Engineer: The target is ATP synthase subunit delta from Oxalobacteraceae: MEIATVARPYAEALFQIAQKQDLTQWSQLIEALANIGSHPQVLEVANNPNLRKDQIAEILFSIFRCENDELVKNFIQVLVDNDRVSLLPEIAHQFEELKNASQGAAIAKIATAFPLTEAQVDDIVSKLEKRFGRKLIPTVEVDDSLIGGICATVGDEVLDLSVRGKLQKMQETLVS

The starting design is a 72-residue minibinder: SPESFLEEAESLVRSSYRSPFDRRPNKLSRLILSSMFRFALEEYRGDPEKRRILRRLHRRYLRKIDEKIANQ

Co-folded model of the target and the binder:
Amino acid sequence: MEIATVARPYAEALFQIAQKQDLTQWSQLIEALANIGSHPQVLEVANNPNLRKDQIAEILFSIFRCENDELVKNFIQVLVDNDRVSLLPEIAHQFEELKNASQGAAIAKIATAFPLTEAQVDDIVSKLEKRFGRKLIPTVEVDDSLIGGICATVGDEVLDLSVRGKLQKMQETLVS
Amino acid sequence: SPESFLEEAESLVRSSYRSPFDRRPNKLSRLILSSMFRFALEEYRGDPEKRRILRRLHRRYLRKIDEKIANQ
Repeated sequence: MEIATVARPYAEALFQIAQKQDLTQWSQLIEALANIGSHPQVLEVANNPNLRKDQIAEILFSIFRCENDELVKNFIQVLVDNDRVSLLPEIAHQFEELKNASQGAAIAKIATAFPLTEAQVDDIVSKLEKRFGRKLIPTVEVDDSLIGGICATVGDEVLDLSVRGKLQKMQETLVS
Repeated sequence: SPESFLEEAESLVRSSYRSPFDRRPNKLSRLILSSMFRFALEEYRGDPEKRRILRRLHRRYLRKIDEKIANQ
């Protein structure tokens, strides 16, 4: 069975719980669990044939620092018992997709002439969200054919704020 | 595959038990199981016979979880 297919019910179950509590807090928690669970040393513990499942779980409770959170401990226990600790990154990815979809978020493909800093991307995304009236998940790529500026694609809509686009508009105006 | 789907469902039943850490046992296992069956039903949207079988199977696995916990 494919990892994405196996992970999907786990992500959905967590999402149902998180919707009734705090989506942002749960998103941060799941991301932290996935980050820790991606380390080879953690996976080596989880897959260790010389350890019982209850021993593996106790070690992971300490590593994940969740000894005072009964729901998180229950989640870790289910992963250990089913040999699914390695699913944590995919579970986190699919949880984030569910969270973004629930907030009405759309994917924004942002082509830039030059590499952008994280702060520049955040500023652009904020302006695009105001322009498109919805939350946006950016995917950024560099395209030097733009000469300068950016070109954003959200669904079927394109907002071309590039130097290339401005030159094309100027040419169209002079011909018409 | 059908075999992989059933093995995952059986695994969730085997791992479901009253946890000393959670006074509401099996809630997470039940949620995961129900999500598995919801996705399977979506896959067979055009096949009423398989959907009927899946719904019966879902109820049976939920009963297995509940019976296992009651016997702990």

Where do they meet?

Analyst: On a helical face of the target. From the binder's second helix, L28 rests on target F75, L31 on A13 and I17, I32 on P9 and Y10, and S35 and M36 on P9. Binder R38 forms a salt bridge with target E12, and F39 lies against R8 and E12. All structures and binding outcomes here are computed predictions, not measurements.

Engineer: Each trial mutates the parent, the best binder so far. How do S16D and P20G together affect recognition?

Analyst: Predicted recognition suffers, and this starting design stays the parent. Neither loop residue has a steady target contact beforehand, and the variant has no reliable pose. Glycine may loosen the loop, but the two mutations cannot be separated.

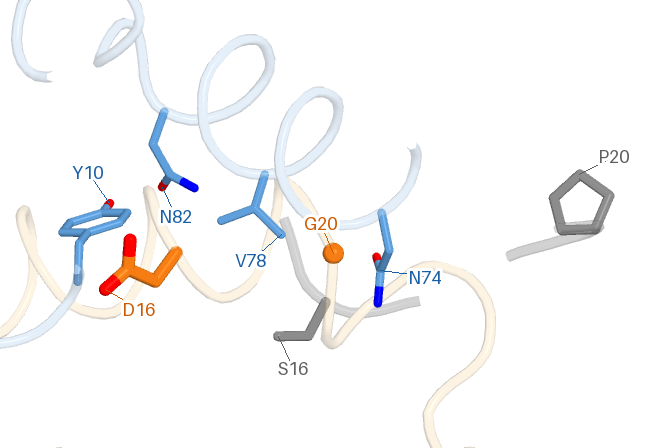
S16D and P20G overlaid on the parent's pose, with old side chains gray, new ones orange, and target Y10, N74, V78 and N82 blue. Here and below, any dashes link polar atoms that lie close in one sampled model; the discussion ignores those that don't recur across predictions.

Engineer: True or false: the R24H variant is predicted to bind less tightly than the parent.

Analyst: True, by prediction. Binder R24 sits in the loop without a lasting contact, and the histidine variant cannot be placed with confidence, so contacts offer no explanation.

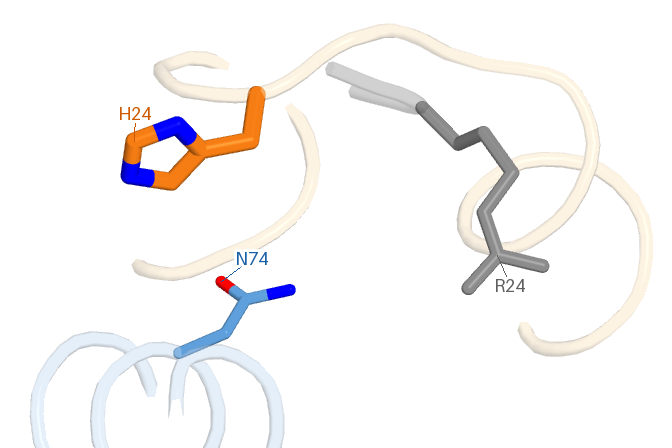
R24H overlaid on the parent's pose, near target N74.

Engineer: Should L12Y, R24H and F39N together keep, gain or lose binding?

Analyst: They are expected to gain binding, and the variant becomes the parent. Binder N39 replaces phenylalanine's packing with a hydrogen bond to target E12, plausibly a better match for that charged patch. H24 grazes target D81, while position 12 in the first helix makes no steady contact before or after. Binder S16 also gains a hydrogen bond to the backbone of target V6. R24H alone fares worse, so its companions seem to matter.

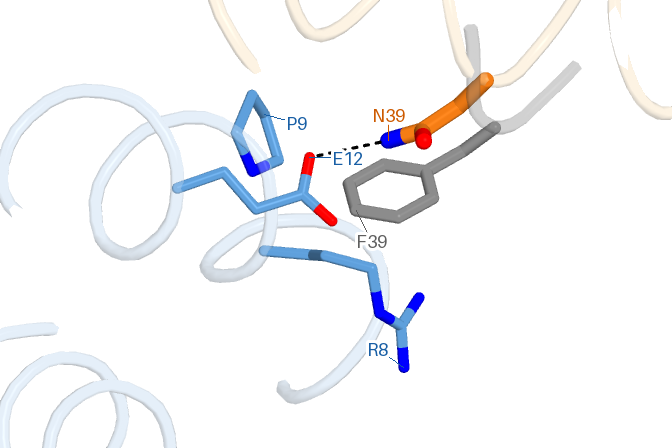
F39N beside target R8, P9 and E12.

Engineer: Could R14Y, N26H and R38K cost the binder some grip?

Analyst: Yes, the modelled grip loosens. Binder R14 loses a faint touch on target R84, and R38 loses its light contact with E12 and Q16. In the loop, H26 still lies against target N74 and hydrogen-bonds to it, but asparagine's bond to the backbone there is gone. Any of these losses could contribute.

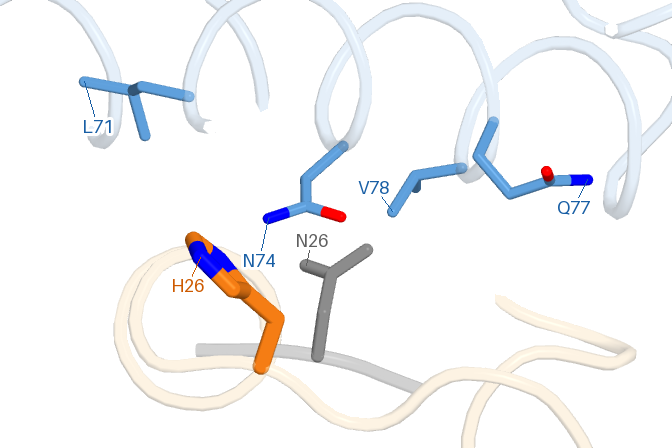
N26H among target L71, N74, Q77 and V78.

Engineer: I'm deciding whether to order S16N with L31K. Better or worse than the parent?

Analyst: Far worse in the prediction, with no dependable pose. The parent's S16 touches target V6 and makes backbone-mediated hydrogen bonds with V6, Y10 and R84. Its L31 covers target A13 and I17. A larger loop residue or a charge beside that nonpolar patch could be disruptive, but neither is tested alone.

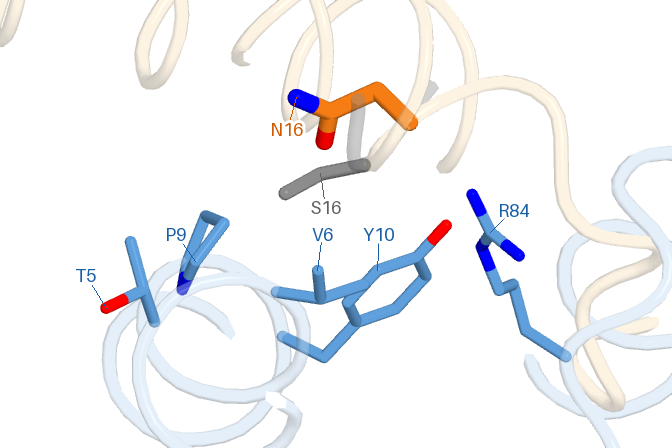
S16N overlaid on the parent's pose, near target V6, Y10 and R84.

Engineer: Is R18Q with N26Q worth synthesizing if my goal is tighter predicted binding?

Analyst: No, it is predicted to bind worse. Binder Q18 keeps the backbone hydrogen bond to target N82 and the packing on R84, but a neutral amide cannot reproduce arginine's salt bridge with D83. Q26 bonds to target N74, though no longer to its backbone. Either change may weaken the loop's hold.

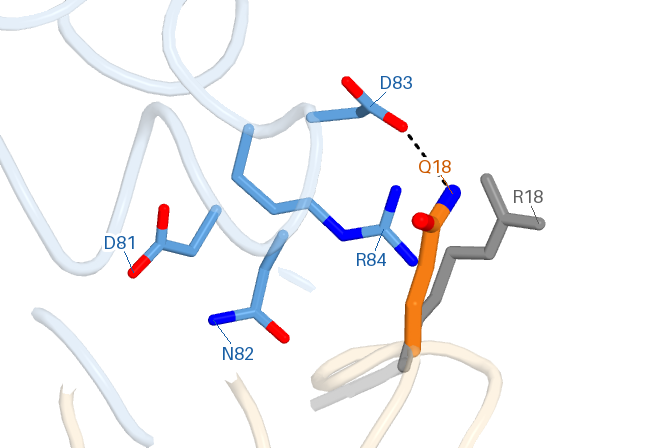
R18Q beside target D81, N82, D83 and R84.

Engineer: What do Y17A, S35G and R38F do to recognition?

Analyst: Predicted recognition suffers badly, and the pose becomes uncertain. In the parent, Y17 leans on target N82, S35 touches P9 and hydrogen-bonds to E12, and R38 brushes E12 and Q16. The mutations remove a ring, a hydroxyl and a positive charge, and glycine may also destabilize the helix.

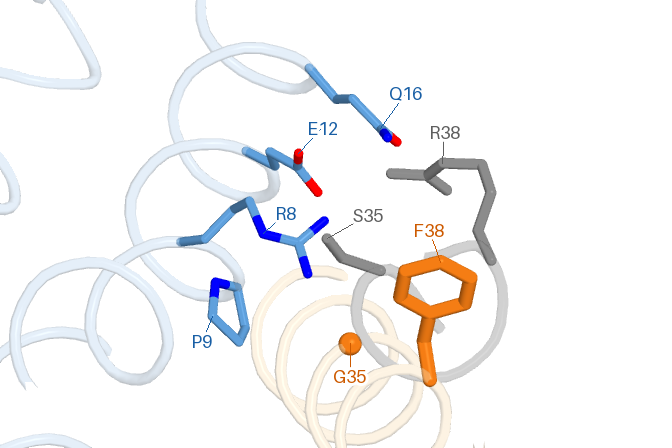
S35G and R38F with target R8, P9, E12 and Q16.

Engineer: True or false: S16D with S29T is expected to bind less tightly than the parent.

Analyst: False; it is predicted to bind far more tightly, and becomes the parent. The pose shifts. Binder D16 gives up serine's contacts, S15 leaves target M1 and R84, and Y17 leaves N82. Instead, binder P20 settles on N82, and F21 on V78 and N82. T29, like the serine before it, only skims target V78. The gain may come from this reseating of the loop. S16D also appears in a weaker variant, with P20G on the starting design, so context seems important.

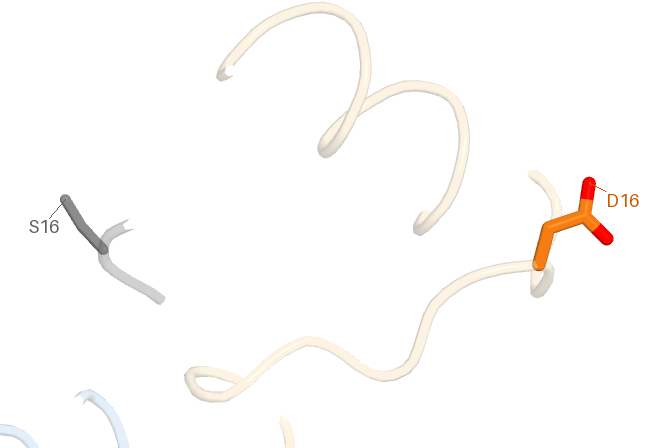
S16D with the old binder overlaid on the new pose, and no target residue close enough to draw.

Engineer: Would N26I, I32M and E42M keep, gain or lose binding?

Analyst: They are predicted to lose a great deal, and no trustworthy pose emerges. The parent's I32 nestles among target P9, Y10, A13 and V78, where a longer, flexible methionine may fit poorly. Isoleucine also lacks the amide with which binder N26 bonds to target N74, and methionine cannot keep E42's salt bridge with target R8.

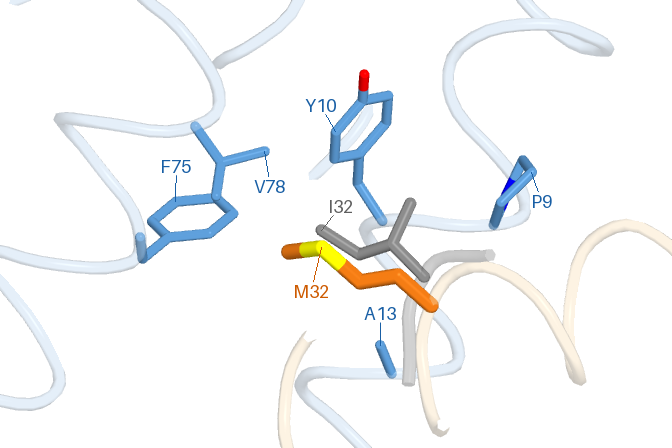
I32M amid target P9, Y10, A13, F75 and V78.

Engineer: Could L31K with S34E weaken the grip?

Analyst: No, the computed grip stays about the same, and the parent stands. Binder K31 still reaches target I17, perhaps through its hydrocarbon stem, although both it and L28 lose A13. Position 34 has no steady contact either way. Lysine is tolerated here, so its charge alone is an unconvincing explanation for the earlier drop with S16N.

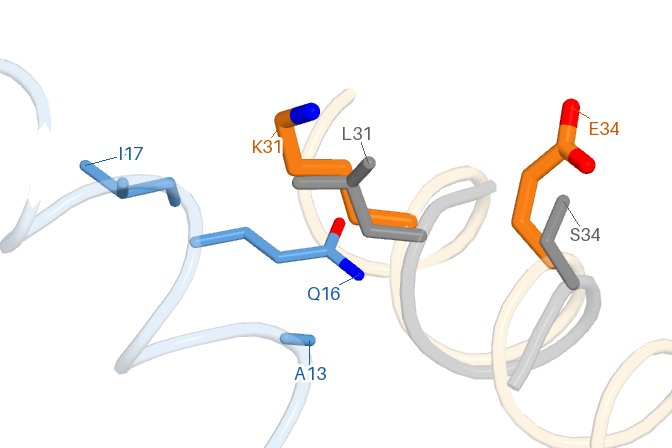
L31K and S34E near target A13, Q16 and I17.

Engineer: If I order F21L, H24N and T29A together, is predicted binding better or worse?

Analyst: Much worse, as modelled, with no convincing placement. The parent's F21 covers target V78 and N82, its H24 lies against Q77 and D81 and hydrogen-bonds to both, and T29 skims V78. Smaller side chains may fail to span these contacts, though no single mutation can be blamed.

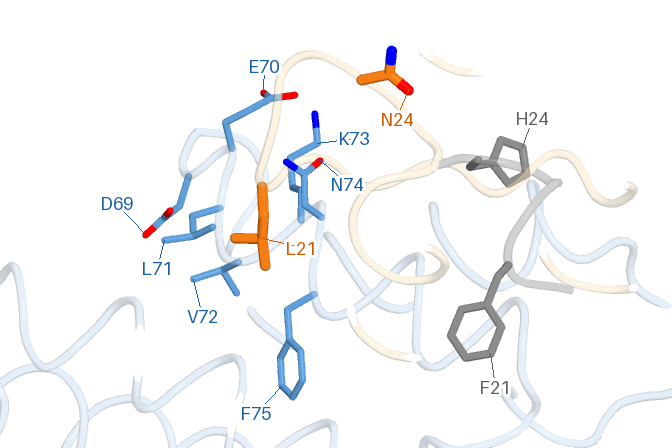
F21L and H24N overlaid on the parent's pose, with target residues D69 through F75.

Engineer: Is L31I worth making for tighter predicted binding?

Analyst: Probably not; predicted binding looks unchanged, so the parent stays. Isoleucine covers target A13 and I17 as leucine does. Binder L28 trades target A13 and L14 for N74, and H24 adds contacts with D54 and D81, without net benefit.

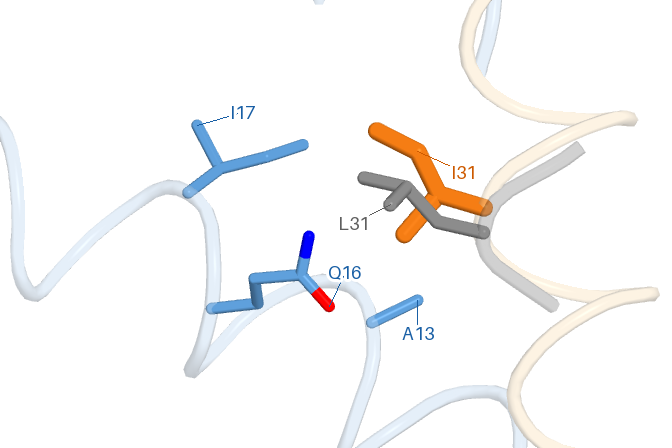
L31I beside target A13, Q16 and I17.

Engineer: How does N26S affect recognition?

Analyst: Predicted recognition improves, and this becomes the parent. Binder S26 still touches target N74 but drops the hydrogen bond to its backbone. H24 also loses packing on target D81, and L28 on L14. Those losses don't explain a gain. A small residue may simply suit this spot, since histidine, glutamine and isoleucine all appear in weaker variants, albeit with other mutations.

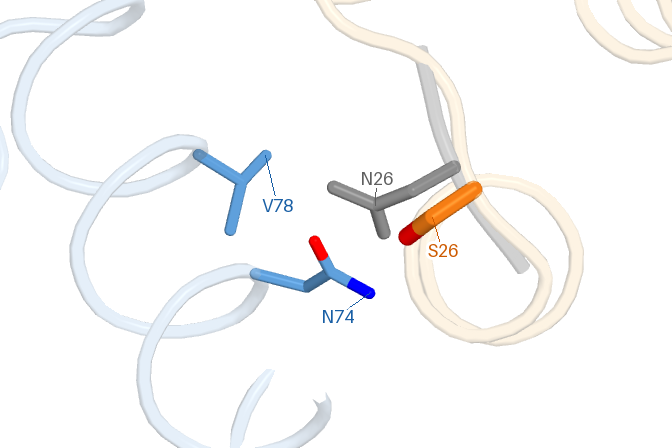
N26S next to target N74 and V78.

Engineer: True or false: P20G with M36Q is predicted to bind less tightly than the parent.

Analyst: True, its modelled binding is weaker. Binder G20 swaps proline's packing on target N82 for a backbone hydrogen bond, while Q36 stays on P9. Binder D16 gains a salt bridge with target R84, and S19 a bond to N82. However, F21 loses N82, R23 loses D81, and H24 loses its bond to Q77. A floppier loop, or a polar amide against nonpolar P9, may outweigh the new bonds.

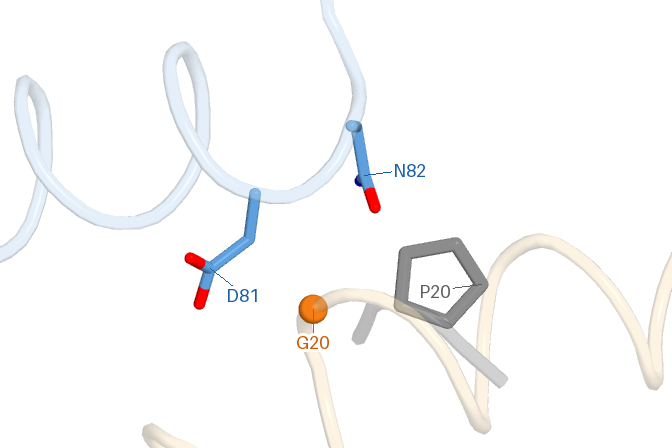
P20G beside target D81 and N82.

Engineer: Should S35D, M36Q and R38E keep, gain or lose binding?

Analyst: They are expected to lose heavily, and the pose is unresolved. The parent's S35 and M36 rest on target P9, while S35 hydrogen-bonds to E12 and R38 forms a salt bridge with it. Two new carboxylates beside that glutamate plausibly turn attraction into repulsion.

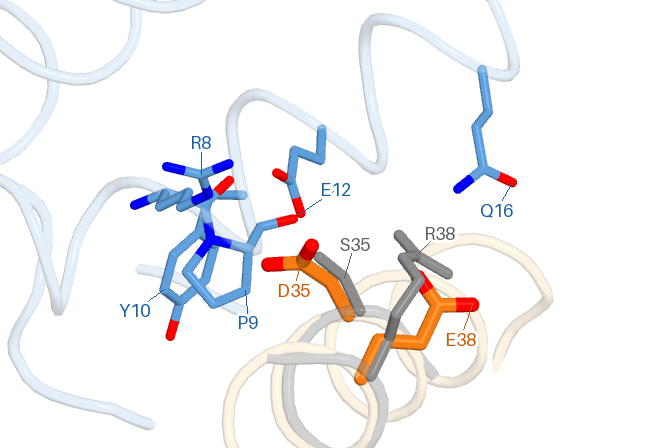
S35D and R38E overlaid on the parent's pose, near target R8, P9, E12 and Q16.

Engineer: Which design comes out best overall?

Analyst: The one carrying L12Y, S16D, R24H, N26S, S29T and F39N. It has a confidently modelled interface and far better predicted binding than the start: SPESFLEEAESYVRSDYRSPFDRHPSKLTRLILSSMFRNALEEYRGDPEKRRILRRLHRRYLRKIDEKIANQ

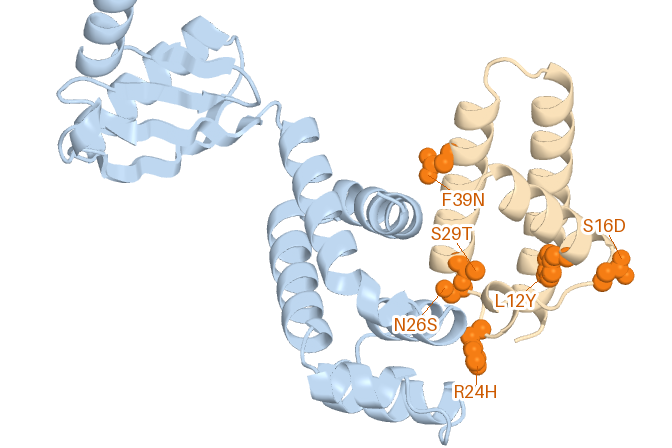
The final complex, target pale blue and binder pale orange, with side chains that differ from the start as orange spheres.

Engineer: What does this target want from a binder?

Analyst: The predictions favor a nonpolar helical face, with binder L28 on target A13 and F75, I32 among P9, Y10, A13 and V78, and M36 on P9. Binder position 31, beside target I17, is more forgiving. Target E12 appears to want a small hydrogen-bond donor at binder position 35 and arginine at 38.

In the loop, they favor P20 and aromatic F21 over target N82 and V78, H24 bonding to Q77 and D81, and a small serine at 26 against N74. They discourage acids facing target E12, glycine at binder position 20 or 35, and smaller side chains at 21 and 24, though those warnings rest mostly on combined mutations.